Client: The target is a reactive intermediate/imine deaminase from unclassified Syntrophobacteraceae: MGLVSVQTQRAPAAVGPYSRAIQAGPWLFVSGQIGLQPGAADLVSADFSAQTRQVLANLGAILADSGYALTDVVAVDAFLMDLGRFAVFNEIYAAFFGDHRPARAAVEVKALPKGAQIEIKCVAYRA

The starting nanobody, numbered sequentially along its chain: QVQLQESGGGLVEAGGSLRLSCLGSGLTPSFFYMGWFRQAPGKEREFVASIILIGGPTNYADSVKGRFTISRDNAKNTVYLQMSSLKPEDTAVYYCAGGETVSKRVWGQGTQVTVSS

Consultant: Every structure and outcome here comes from computation, with no affinity measured.

Client: What does P57V do in the nanobody's CDR2?

Consultant: The modelled interface improves, and this variant becomes the current lead. Pro57 rests against the target's Gly60, Leu70 and Phe96, while valine keeps Gly60 and Leu70 but lets go of Phe96. The contacts don't explain the gain, though replacing proline may let the backbone settle more comfortably.

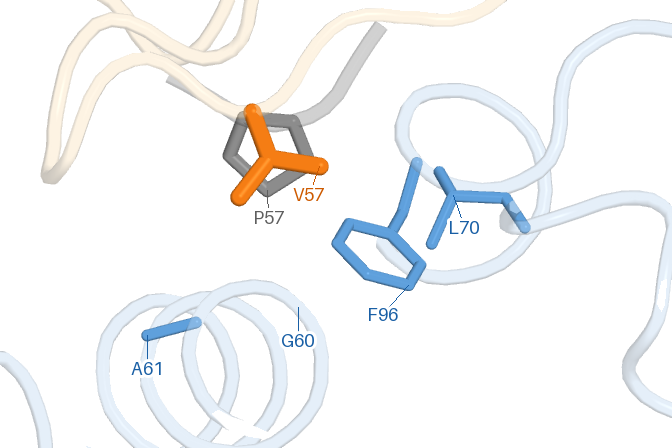
P57V near the target's Gly60, Ala61, Leu70 and Phe96, with the old side chain gray, the new one orange and target residues blue. Each close-up shows one of several predicted models, with close polar atoms joined by dashes; a bond that most other predictions lack is treated as absent in the text.

Client: How about F32Y, in CDR1?

Consultant: Predicted affinity falls sharply. Phe32 nestles among the target's Arg53, Leu56, Ile92, Ala95 and Phe96, a largely hydrophobic patch on its helices. With tyrosine, the nanobody has no reliable placement. The added hydroxyl may lack room or a hydrogen-bonding partner there.

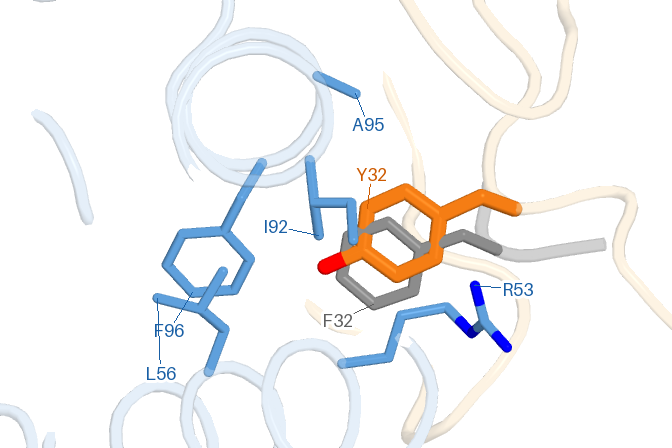
F32Y among the target's Arg53, Leu56, Ile92, Ala95 and Phe96.

Client: And G55K, in CDR2?

Consultant: It comes out far behind in the prediction. The backbone of Gly55 hydrogen-bonds to Arg10 in a target loop, whereas the lysine variant yields no trustworthy complex. Glycine allows backbone shapes that other residues resist, and this loop may depend on one.

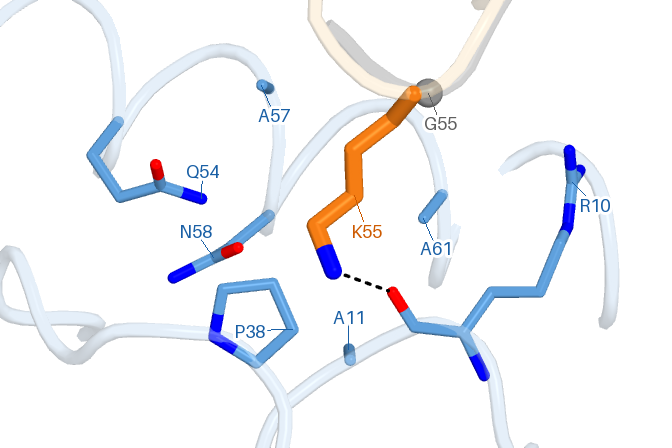
G55K with the target's Arg10, Ala11, Pro38, Gln54, Ala57, Asn58 and Ala61.

Client: What happens with S30D in CDR1 and T101D in CDR3 together?

Consultant: The modelled interaction gets much stronger, so both mutations join Val57 in the current lead. Ser30 only grazes the target's Arg53, but Asp30 lies against it and forms a salt bridge. The nanobody's Glu100 gains a salt bridge to that arginine too. Asp101 keeps threonine's contact with the target's Glu91 and adds Ile92, although it brings like charges close together.

Nearby, the nanobody's Val102 gains a backbone-to-backbone hydrogen bond with Glu91, while Ser103 trades its own backbone bond to that residue for packing. Charge pairing around Arg53 plausibly helps, but neither mutation can be credited separately.

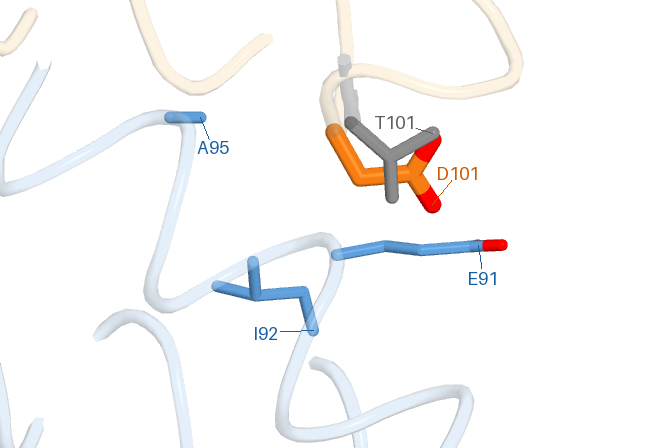
T101D beside the target's Glu91, Ile92 and Ala95.

Client: How does I54W in CDR2 fare alongside S103H in CDR3?

Consultant: This variant is predicted to bind much more weakly. Ile54 sits against the target's Arg53 and Ala57, and tryptophan extends that to Gln54. His103 still touches the target's Glu91 but lacks serine's hydrogen bond, and the nanobody's Phe32 loses contact with Leu56. Extra bulk, the missing bond or both could be responsible.

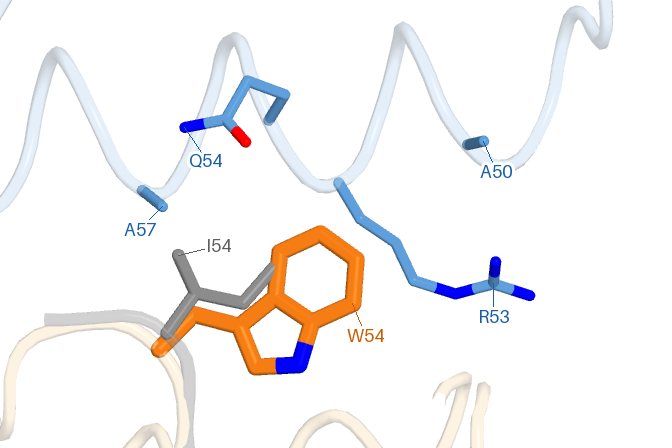
I54W near the target's Ala50, Arg53, Gln54 and Ala57.

Client: What about I54M alone?

Consultant: Predicted affinity is about level, and the current lead keeps isoleucine. Methionine preserves the contacts with the target's Arg53 and Ala57 and also reaches Gln54, while the nanobody's Glu100 loses its salt bridge to Arg53. A flexible hydrophobic chain seems acceptable here without offering a net gain.

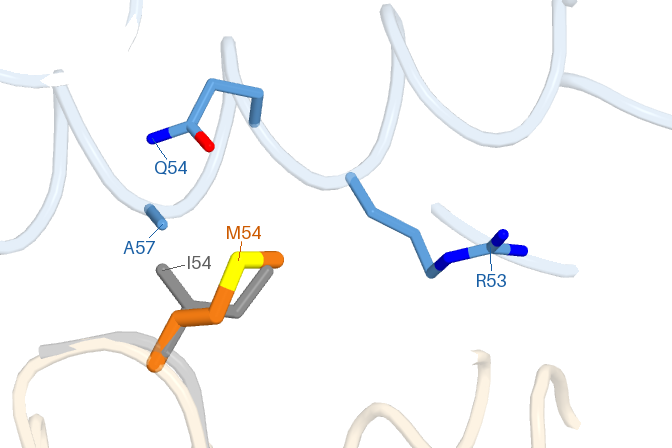
I54M beside the target's Arg53, Gln54 and Ala57.

Client: Suppose F32N is paired with T58S, in CDR2?

Consultant: The modelled interface deteriorates badly, with no dependable binding arrangement left. In the current lead, Phe32 fills the hydrophobic patch while Thr58 just brushes the target's Leu70. Swapping the ring for a small polar amide is the likelier cause, though the pair doesn't establish that.

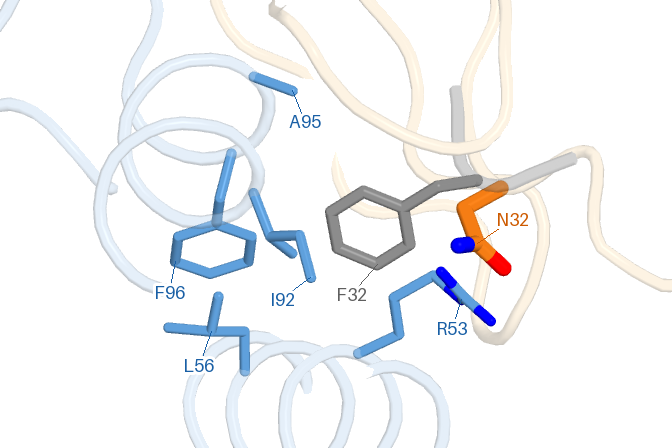
F32N overlaid on the earlier design's pose, with the target's Arg53, Leu56, Ile92, Ala95 and Phe96.

Client: What does E100W do in CDR3?

Consultant: It comes out behind the current lead in the prediction. Tryptophan leans on the target's Arg53 but cannot make glutamate's salt bridge, and the nanobody's Ile54 slips away from that arginine. Since I54M loses the same bridge without a net cost, the ring's bulk may also matter.

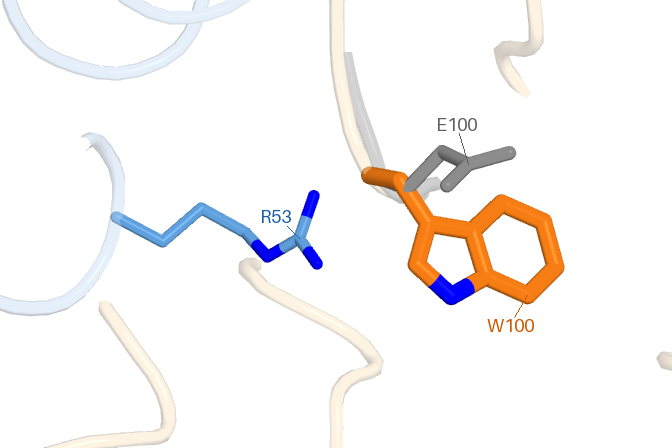
E100W next to the target's Arg53.

Client: How about F32L with V57I?

Consultant: The modelled interaction gets far weaker. The current lead has Phe32 in the hydrophobic patch and Val57 against the target's Gly60 and Leu70, but this variant cannot be placed with confidence. Both replacements are hydrophobic, which suggests a problem of shape at one site or both.

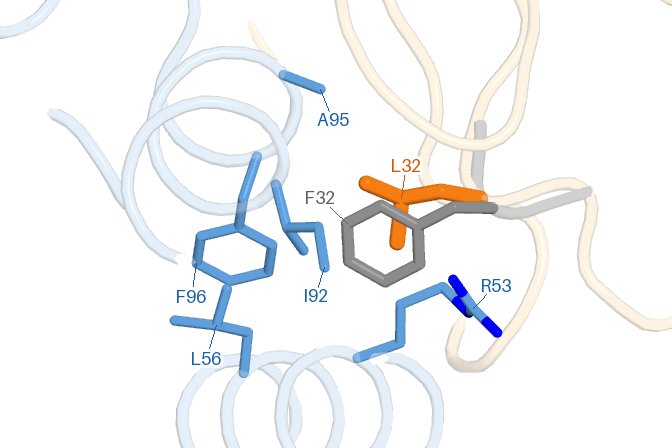
F32L with the target's Arg53, Leu56, Ile92, Ala95 and Phe96.

Client: And F32L by itself?

Consultant: Predicted affinity again drops steeply, and no credible complex emerges. This mutation is enough to account for the previous result, leaving the effect of V57I unknown. Leucine's branched chain probably cannot reproduce the broad, flat surface that phenylalanine offers the target's Leu56, Ile92 and Phe96.

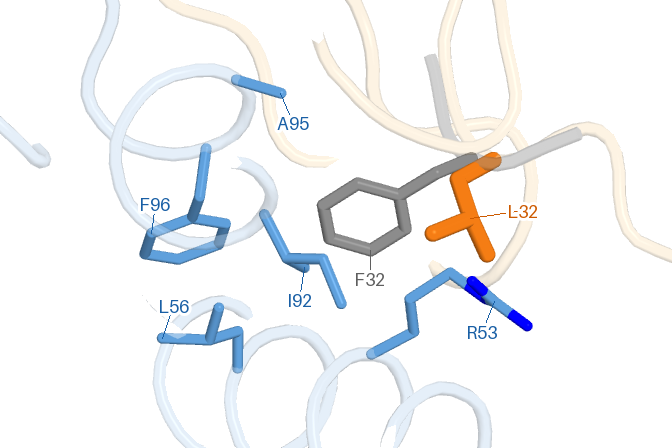
F32L overlaid on the earlier design's pose, among the target's Arg53, Leu56, Ile92, Ala95 and Phe96.

Client: What comes of combining D30S and F32W?

Consultant: That variant finishes far behind in the prediction, without a convincing position on the target. Returning to serine removes the charge with which Asp30 pairs with the target's Arg53, and tryptophan puts a larger ring in Phe32's place. The starting design docks with Ser30, so I suspect the ring, but its share isn't isolated.

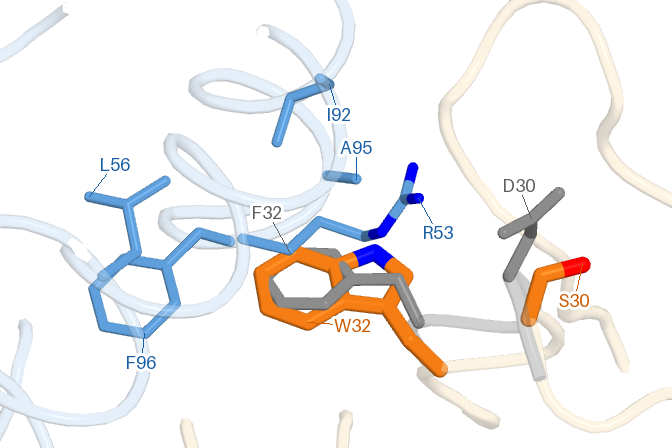
F32W and D30S with the target's Arg53, Leu56, Ile92, Ala95 and Phe96.

Client: What about N59A, in CDR2?

Consultant: The nanobody is predicted to bind far more weakly. Asn59 lies against the target's Leu70 and hydrogen-bonds to the backbone of Phe97. Alanine cannot make that bond and scarcely reaches Leu70, and the nanobody's Glu100 also loses its bridge to Arg53. The amide appears to secure this edge of the interface.

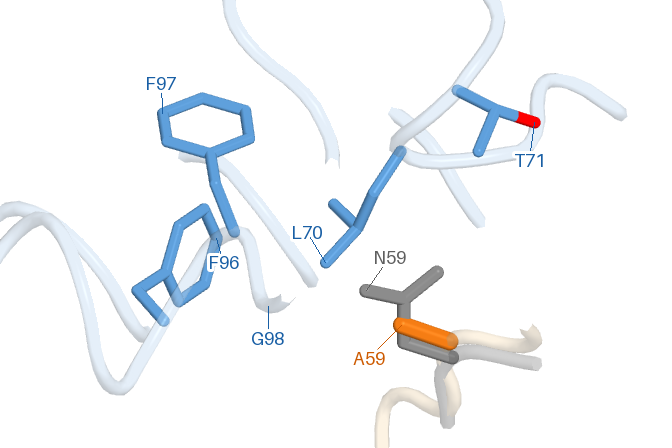
N59A near the target's Leu70, Thr71, Phe96, Phe97 and Gly98.

Client: How does F32V do together with I52E, in CDR2?

Consultant: The modelled interface deteriorates severely, leaving no reliable docking. Both Phe32 and Ile52 normally touch the target's Phe96. Valine offers much less surface than phenylalanine, and glutamate would put a charge against a nonpolar ring. Either could be costly, and their effects cannot be separated.

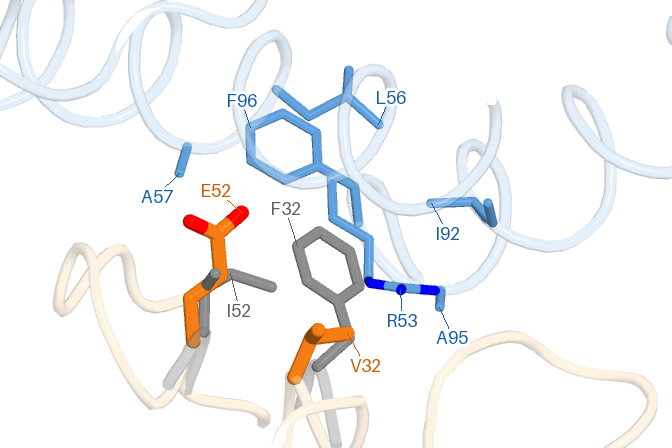
F32V and I52E overlaid on the earlier design's pose, with the target's Arg53, Leu56, Ala57, Ile92, Ala95 and Phe96.

Client: And G55S?

Consultant: Predicted affinity falls a long way. Serine retains glycine's backbone hydrogen bond to the target's Arg10, yet the nanobody's Phe32 loses Leu56 and its Ile54 loses Arg53. Taken with G55K, this suggests that even a small side chain here disturbs how the loops sit, so preserving the bond is not enough.

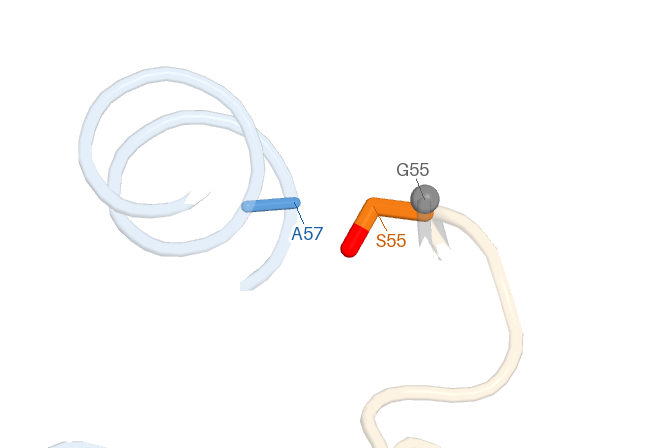
G55S beside the target's Ala57.

Client: What does V102I do in CDR3?

Consultant: The modelled interaction is essentially unchanged, and valine stays. Both residues rest on the target's Glu91, Ala94 and Ala95 and make the same backbone hydrogen bond with Glu91. The extra carbon seems to fit without finding anything new to touch.

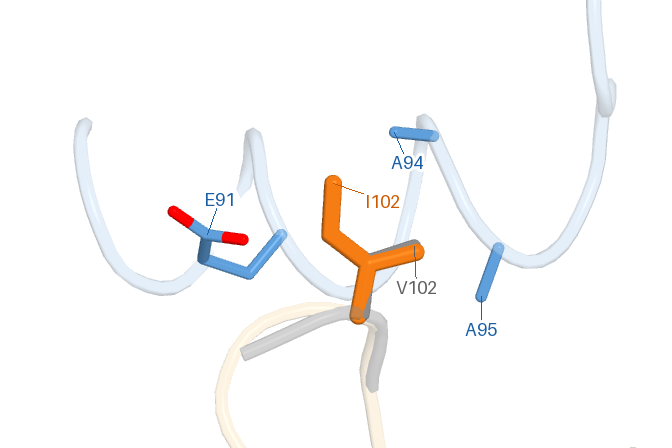
V102I against the target's Glu91, Ala94 and Ala95.

Client: How about D30W?

Consultant: It trails the current lead by a wide margin in the prediction. Asp30 both contacts the target's Arg53 and forms a salt bridge with it, whereas tryptophan hardly meets it despite its size. This supports the idea that a compact acid suits the position.

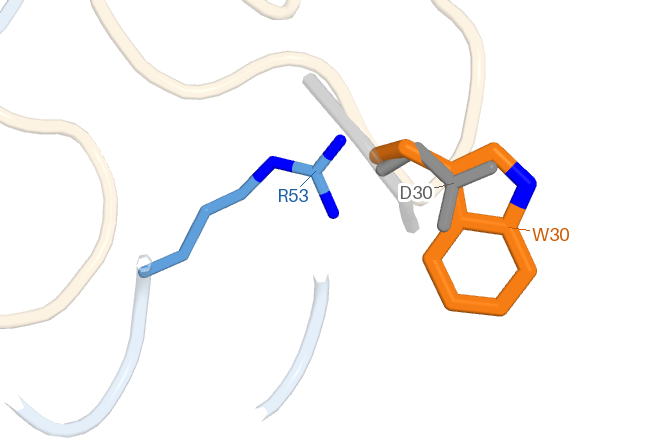
D30W near the target's Arg53.

Client: What happens with F32S?

Consultant: The modelled interaction becomes much weaker, and the nanobody again has no well-defined placement. Small, polar serine would leave bare most of the patch that Phe32 covers. Since tyrosine and leucine also fare poorly alone, the site seems to need phenylalanine's particular size, shape and nonpolar character.

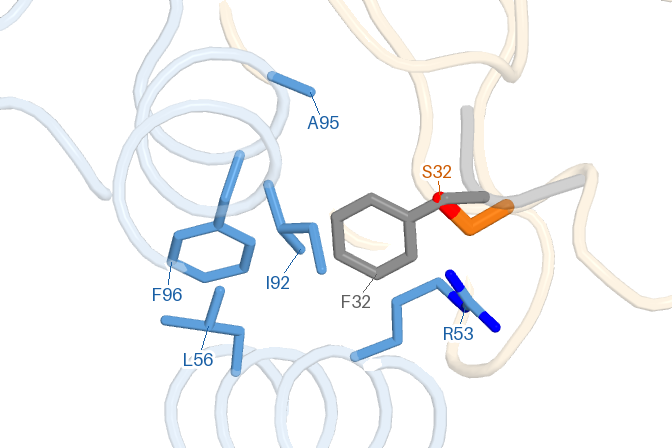
F32S overlaid on the earlier design's pose, with the target's Arg53, Leu56, Ile92, Ala95 and Phe96.

Client: And T58N?

Consultant: Predicted affinity holds roughly steady, so the current lead keeps threonine. Either residue only skims the target's Leu70, suggesting that this side chain contributes little to the interface.

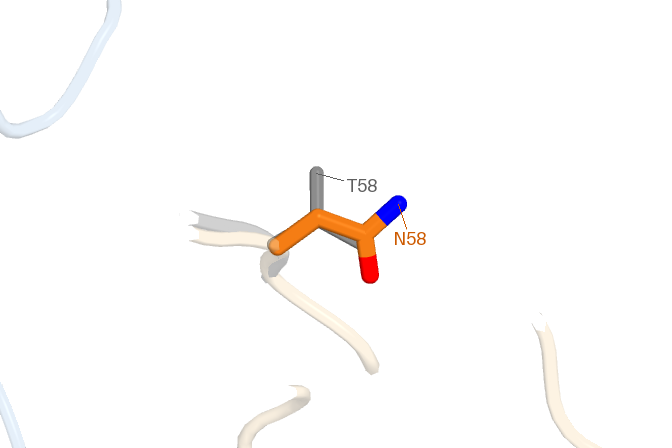
T58N, with no target residue close enough to be drawn.

Client: Which design is best overall?

Consultant: The one carrying S30D, P57V and T101D. It comes out far ahead of the start in the prediction, although its modelled interface is only moderately confident.

Its sequence is: QVQLQESGGGLVEAGGSLRLSCLGSGLTPDFFYMGWFRQAPGKEREFVASIILIGGVTNYADSVKGRFTISRDNAKNTVYLQMSSLKPEDTAVYYCAGGEDVSKRVWGQGTQVTVSS

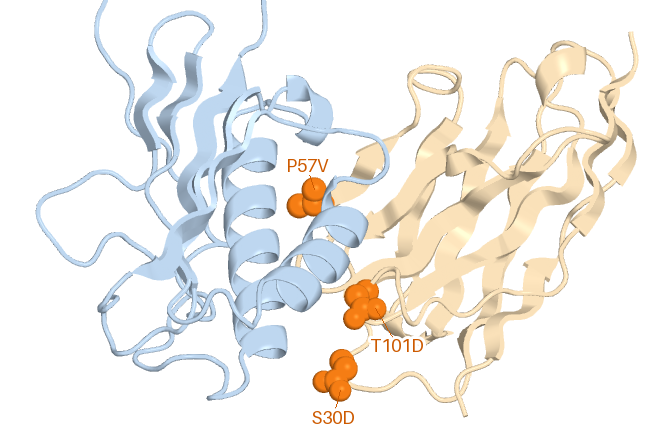
The whole final complex, with the target pale blue, the nanobody pale orange and side chains that differ from the start as orange spheres.

Client: So what does this target want from a binder?

Consultant: The predictions favor phenylalanine at nanobody position 32, set among the target's Arg53, Leu56, Ile92, Ala95 and Phe96. Around it they favor acids at 30 and 100 facing Arg53, glycine at 55, and asparagine at 59 bonding to the target's backbone. Valine is preferred to proline at 57. Medium-sized hydrophobic residues suit 54 and 102, while 58 accepts threonine or asparagine.

The best design also has Ile52 against the target's Phe96, and Asp101 and Ser103 beside Glu91, though their individual worth is unresolved. The predictions argue against replacing Phe32, adding a side chain at 55, trimming Asn59 to alanine, or exchanging either Arg53-facing acid for tryptophan.